Mutational analysis of a nanobody against a Vibrio beta-barrel domain-containing protein

Target, the cyanophage outer membrane protein-like beta-barrel domain-containing protein from Vibrio: MIKTISLASVLLFSSVAMAGLSGPYATVSSNSTMTGGSYASKDAALQVGRNMIMDVNGMSSIELSRNVRWDTNDQVDITSFELLNSQVALQEIVTSEGAIAYQPVISVSYEYRARDRD

Starting nanobody (VHH): DVQLVESGGGLVQPGGSLRLSCAASGFTLRNYLMGWFRQAPGKEREFIGSIIPKSDNTFYAVSEKGRFTISRDNSKNTLYLQMNSLRPEDTAVYYCAAARGMFDFGEYDYWGQGTLVTVSS

The predicted pose of the binder on its target:
Amino acid sequence: MIKTISLASVLLFSSVAMAGLSGPYATVSSNSTMTGGSYASKDAALQVGRNMIMDVNGMSSIELSRNVRWDTNDQVDITSFELLNSQVALQEIVTSEGAIAYQPVISVSYEYRARDRD
Amino acid sequence: DVQLVESGGGLVQPGGSLRLSCAASGFTLRNYLMGWFRQAPGKEREFIGSIIPKSDNTFYAVSEKGRFTISRDNSKNTLYLQMNSLRPEDTAVYYCAAARGMFDFGEYDYWGQGTLVTVSS
């Protein structure tokens, strides 16, 4: 297990040394979704969804941290991101012109480490 | 210092083709979710399509139906929109935009000034 906490961060939490080697960071889990456009056929939508899943599964921690949004005032360790799950589902919609279309919806779950900025 | 500059717009006849360019400076375009949008007079801005960071995978709004193709030249830090079989209803100001990441869709942080495309005989 490799921790990537800066030395400056460690110096701000002297009481952490009494609690052993657990850092001031805690693990946060979150989810995100996106839509991959709209297609007239289910097969086209699924093909795009598969390509998007392959792109997400290939992301490093840094790449993942750049591609998801974390809504927190905490200090985030961008090297700690880990993809837990990814999936695609199809969504059927009716366009403003009245046509039926299919949208690949990509869902990911991930975790990262963060600490209070106080 | 981040800047997006569109070019390549102009007057084209129905059925014609046009390639738009979007030159990026101040950031590496390959690392962003890049998108094309357009806005016709009196209408809301319309999403055309996007290219995913790092890969050449693209996705499009259904209204394009294979007439438009998005591509990227990483050596020139430039995004392209190839438009074929143009129709008068394609007349609009075309914008490129950059979003920080895939899962922040809908929050494009940087926008170009736009380039006008007029499809008329």

The site spans helices, strands and loops of the target. The binder's CDR2 lies against helical target residues N51, M52, D55 and E63, while CDR3 covers a hydrophobic patch around target M34 and V56 and hydrogen-bonds to the backbone from R66 to V68. Binder framework residue Y60 pairs with the target loop at S38 and Y39.

Every structure and binding outcome here comes from prediction, and none from measurement. Numbering is sequential along each chain and follows no antibody scheme. All mutations are in the binder, and each variant is compared with the template, the best design up to that point.

(1) N57T changes a CDR2 asparagine that rests against target N51 and hydrogen-bonds to target D55. The mutation is predicted to be beneficial and enters the template. Threonine keeps both interactions, and binder K54 now lies near the like-charged target R66. These contacts do not explain the gain, although a less flexible, beta-branched side chain may hold the hydrogen bond more steadily.

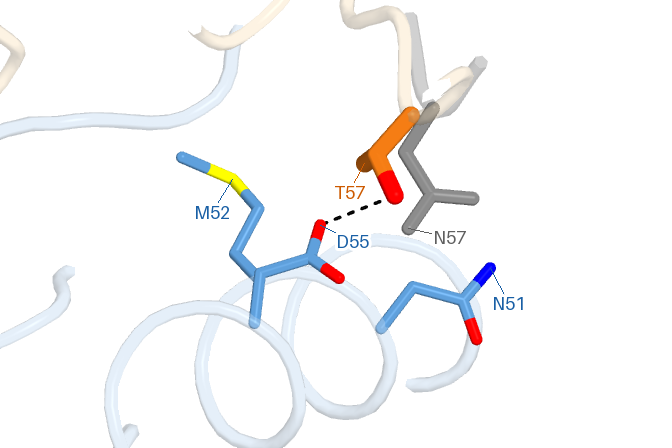
N57T beside target N51, M52 and D55, with the old side chain in gray, the new one in orange and target residues in blue. These views use one predicted model apiece and draw its polar contacts as dashes; some don't hold up in repeat predictions, and the text doesn't count them.

(2) D104Y replaces a CDR3 aspartate that only grazes target R69. The predicted effect is strongly negative, and the variant cannot be placed reliably on the target. A negative charge near that arginine may matter more than the light contact suggests, or the ring may be too bulky.

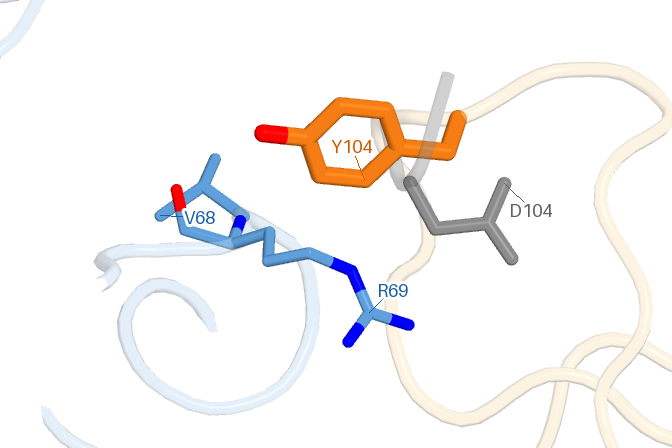
D104Y superimposed on the template's pose, with target V68 and R69.

(3) R100E reverses the charge of a CDR3 arginine that lies against target R66 and hydrogen-bonds to the target backbone at S65, R66 and V68. This variant underperforms in silico. Glutamate only brushes target R66 and N67, and binder M102 loses contact with target V56. A likely cause is that a carboxylate cannot donate hydrogen bonds to backbone carbonyls as arginine does.

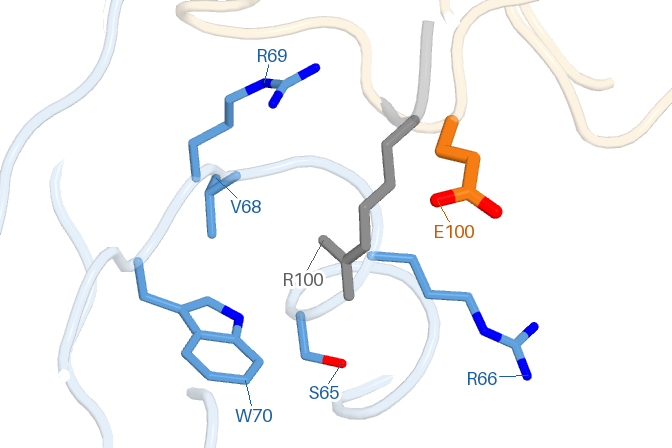
R100E with target S65, R66, V68, R69 and W70.

(4) P53V alters a CDR2 proline in marginal contact with target N67. It is expected to reduce affinity sharply, and no dependable binding mode emerges. Because the proline contributes so little surface, its role is probably to constrain the backbone and position the neighboring CDR2 residues.

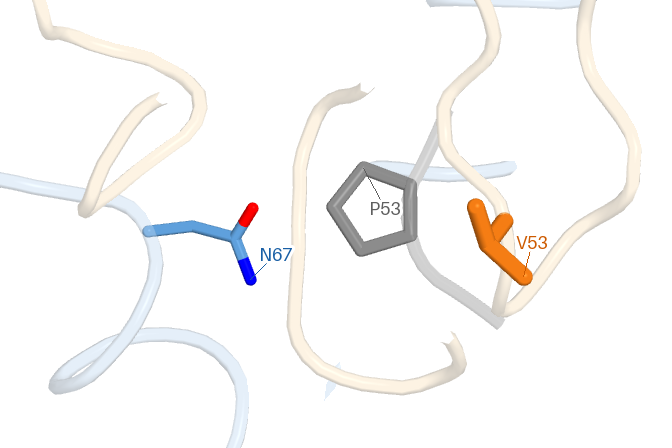
P53V superimposed on the template's pose, with target N67.

(5) In M102Y, tyrosine replaces a CDR3 methionine that sits against target M34 and V56 and hydrogen-bonds through its backbone to target N67. The mutation is predicted to be highly deleterious, leaving the geometry of the complex uncertain. Flexible methionine can adapt to this hydrophobic patch, whereas a rigid ring with a polar tip plausibly cannot.

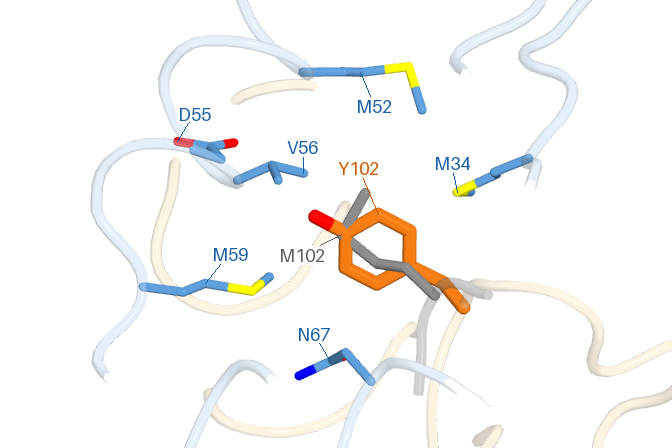
M102Y among target M34, M52, D55, V56, M59 and N67.

(6) N31H changes a CDR1 asparagine that lightly contacts target R66. The predicted effect is neutral, and the template is retained. Histidine makes the same faint contact, while binder K54 is no longer close to target R66 and binder R100 stops packing against it. Position 31 appears peripheral enough to accept either polar residue.

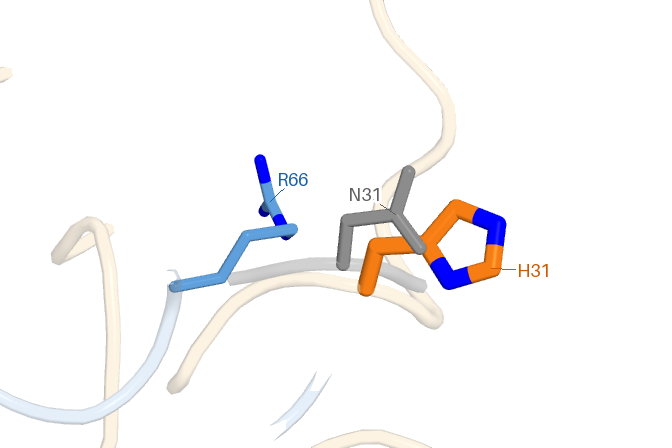
N31H next to target R66.

(7) G101S adds a side chain to a CDR3 glycine that skims target R66 and N67. The mutation is expected to reduce affinity. Serine contacts target N67 and hydrogen-bonds to its backbone, but the pose shifts. Binder M102 trades packing against target V56 for N67, and binder R100 loses both its hydrogen bond and its packing with target R66. The new bond seems to be worth less than the contacts it displaces.

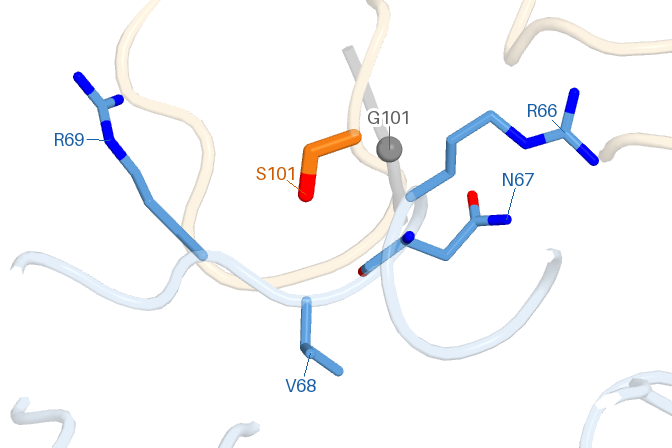
G101S with target R66, N67, V68 and R69.

(8) P53S puts a small polar residue in place of the proline at the edge of target N67. The variant underperforms by a wide margin in silico and has no well-defined position on the target. Serine is smaller than valine, so loss of the ring's constraint is a likelier shared cause than crowding.

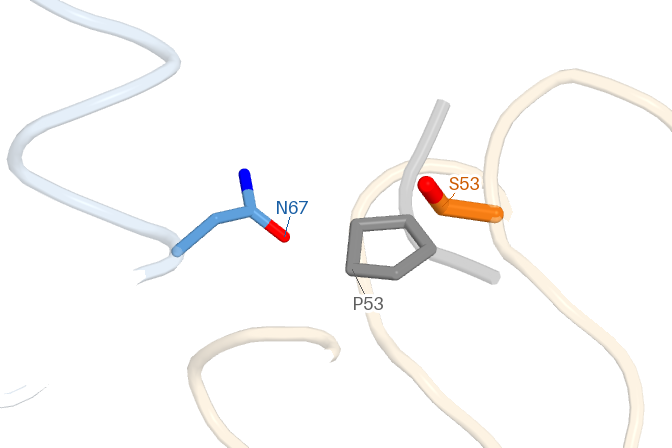
P53S near target N67.

(9) T57E replaces the threonine that contacts target N51 and hydrogen-bonds to target D55. A large loss of affinity is predicted, with no credible docked arrangement. Glutamate is longer, lacks the hydroxyl donor and would bring negative charge close to target D55, any of which could disturb the fit against the helix.

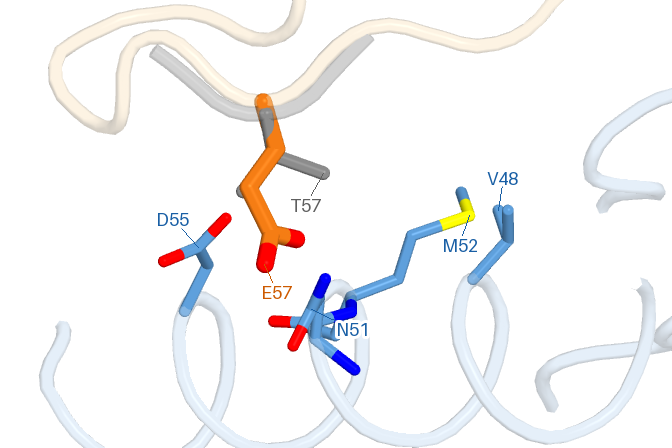
T57E superimposed on the template's pose, with target V48, N51, M52 and D55.

(10) F59L substitutes leucine for a CDR2 phenylalanine lying against target M34, G36 and M52. The variant outperforms the template in silico and replaces it. Leucine keeps the contacts with target G36 and M52 but gives up M34. Binder V62 gains a backbone-to-backbone hydrogen bond with target S38 and packing against Y39, and binder K54 is no longer near target R66. The smaller side chain may let the framework settle closer to the target loop.

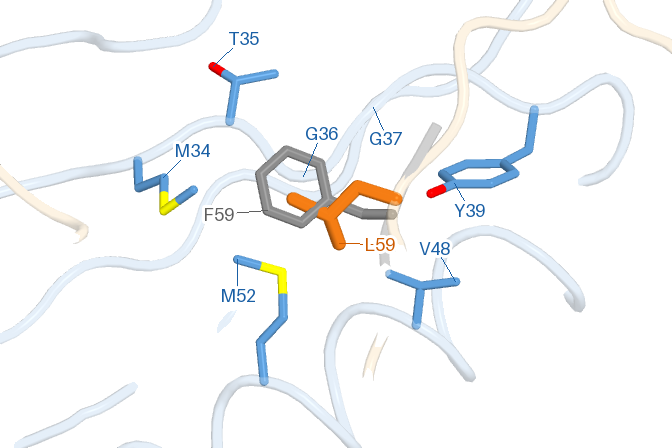
F59L with target M34, T35, G36, G37, Y39, V48 and M52.

(11) K54R exchanges a CDR2 lysine that rests against target E63 and forms a salt bridge with it. The predicted effect is negative. Arginine preserves both interactions, so the contacts leave the decline unexplained.

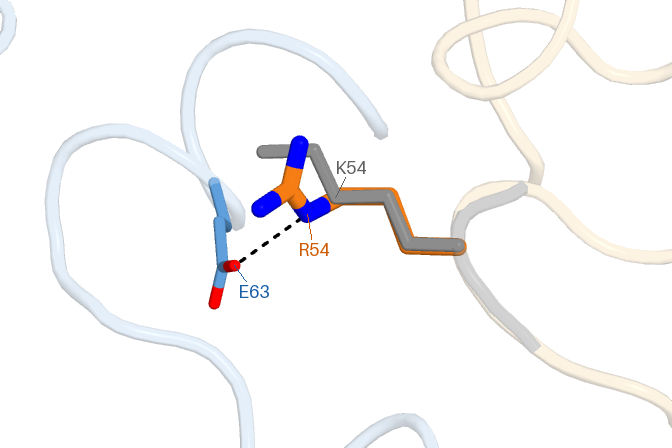
K54R beside target E63.

(12) L33F enlarges a CDR1 leucine in contact with target M34. It is predicted to be strongly deleterious, and the binder's placement becomes unreliable. Binder M102 and F103 also converge on that methionine, which probably leaves too little room for another ring.

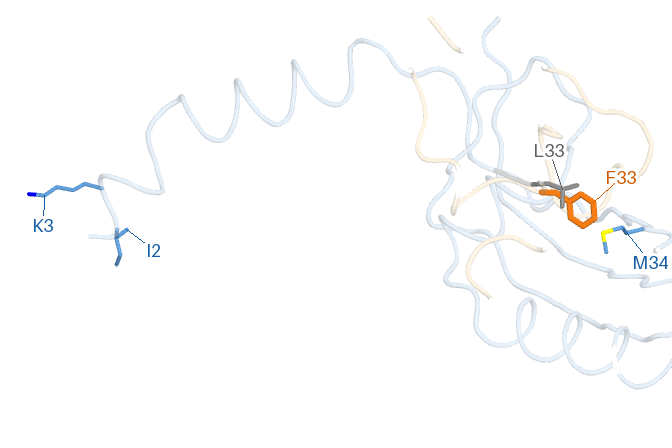
L33F with target I2, K3 and M34.

(13) M102S shortens the residue that covers target M34 and V56 and bonds through its backbone to target N67. Affinity is expected to fall steeply, and no convincing complex is obtained. Serine could in principle keep the backbone bond, so the loss points to the side chain. Together with M102Y, this suggests a need for both hydrophobic reach and an adaptable shape.

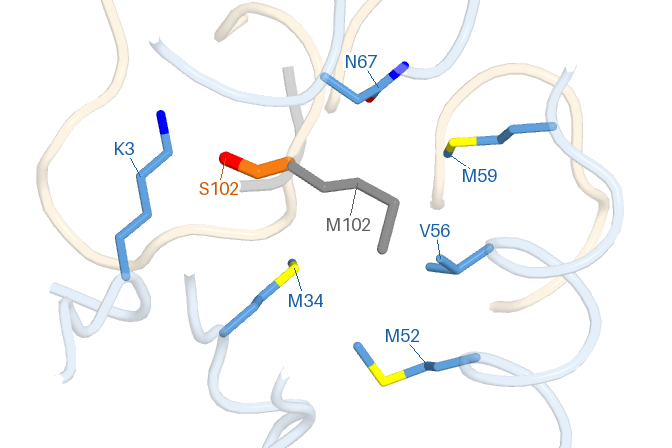
M102S superimposed on the template's pose, with target residues including M34, M52, V56 and N67.

(14) F105S replaces a CDR3 phenylalanine that leans on target R69. The predicted effect is positive, and the mutation joins N57T and F59L in the template. Serine makes only a glancing contact with target M34, which does not itself account for the gain. Removing the ring may give nearby acidic CDR3 residues better access to target R69.

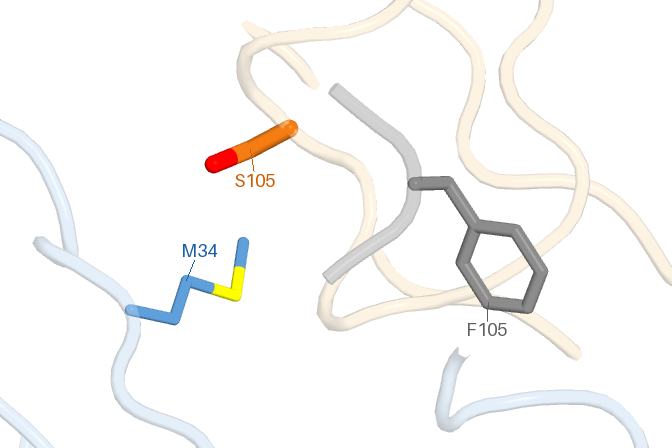
F105S near target M34, with the earlier binder superimposed on the variant's pose.

(15) P53G removes the side chain of the proline that grazes target N67. The mutation is predicted to be severely deleterious, with no trustworthy binding orientation. Glycine allows the most backbone freedom of any residue, so the result supports the inference that CDR2 needs rigidity here.

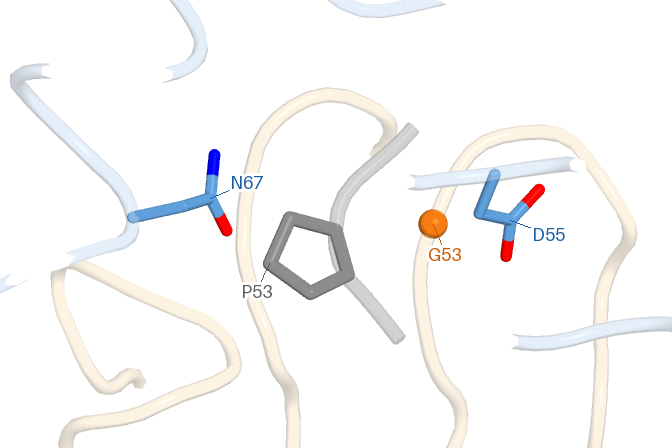
P53G with target D55 and N67.

(16) P53E introduces a negative charge at the same proline, on the fringe of target N67. The variant underperforms badly in silico, and its position on the target is unresolved. Valine, serine, glycine and glutamate differ widely yet fare alike, implicating the loss of proline itself.

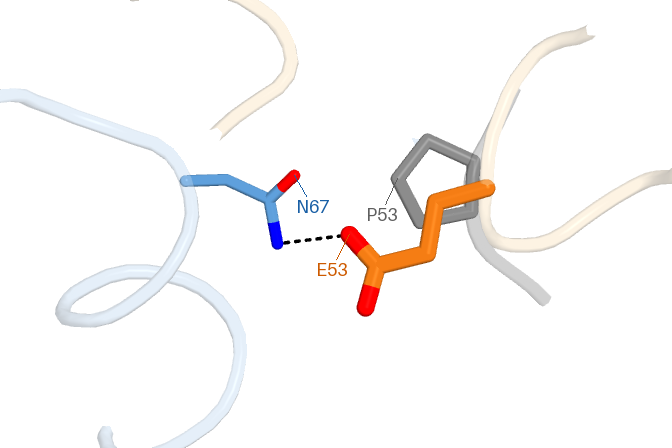
P53E near target N67.

(17) T57K places a positive charge where threonine meets target N51 and hydrogen-bonds to target D55. The predicted effect is strongly negative, and no reliable interface forms. Lysine could in principle pair with that aspartate, but it fares as poorly as glutamate. The space against the helix probably suits a short, neutral side chain over a long one of either charge.

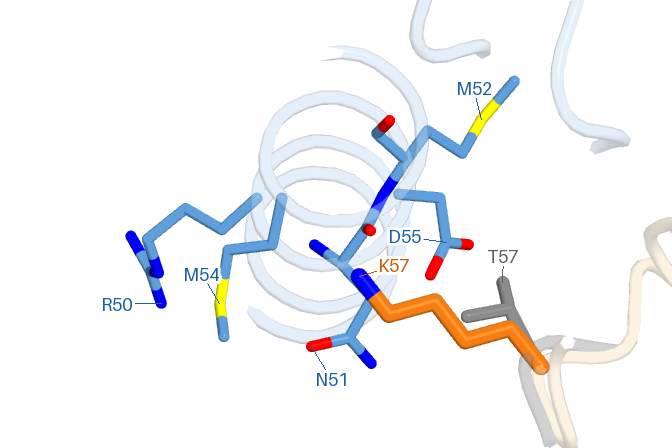
T57K superimposed on the template's pose, with target R50, N51, M52, M54 and D55.

The best design overall is N57T/F59L/F105S, which far outperforms the starting nanobody in silico and has a confidently predicted interface.

Final sequence: DVQLVESGGGLVQPGGSLRLSCAASGFTLRNYLMGWFRQAPGKEREFIGSIIPKSDTTLYAVSEKGRFTISRDNSKNTLYLQMNSLRPEDTAVYYCAAARGMFDSGEYDYWGQGTLVTVSS

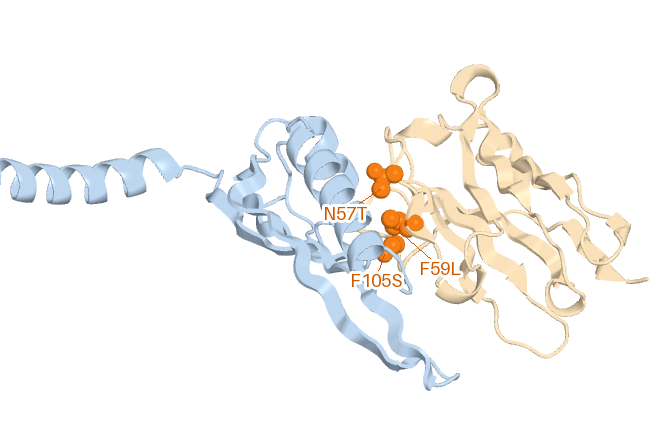
The whole N57T/F59L/F105S complex, with the target in pale blue, the binder in pale orange and the mutated side chains as orange spheres.

Against this target, the predictions favor a closely fitted hydrophobic center. Binder L33, I52, M102 and F103 surround target M34, and M102 also reaches target M52 and V56. Binder F103, which no variant tests, extends from target strand residues S32, T33, I106 and V108 to V56, N67 and V68. The backbones of binder M102 and F103 both hydrogen-bond to target N67. Leucine at binder position 33 and methionine at 102 are preferred to the aromatic residues tried, and 102 does not tolerate serine.

In CDR2, the predictions favor proline at 53, lysine at 54 for the salt bridge with target E63, and short hydroxyl-bearing residues at 55 and 57 for hydrogen bonds to target D55. Leucine is preferred to phenylalanine at binder position 59, with framework Y60 and V62 lying along target S38 and Y39.

In CDR3, they favor glycine at 101 and a small serine at 105, alongside acidic D104 and E107, which form salt bridges with target R69 in the final model. Arginine is preferred to glutamate at binder position 100, although its role is uncertain, since in that model it lacks its earlier hydrogen bonds and lies near the like-charged target R69. The binder changes most clearly disfavored in silico are replacement of P53 or M102, a long charged residue at 57, and an aromatic ring at 33 or 104.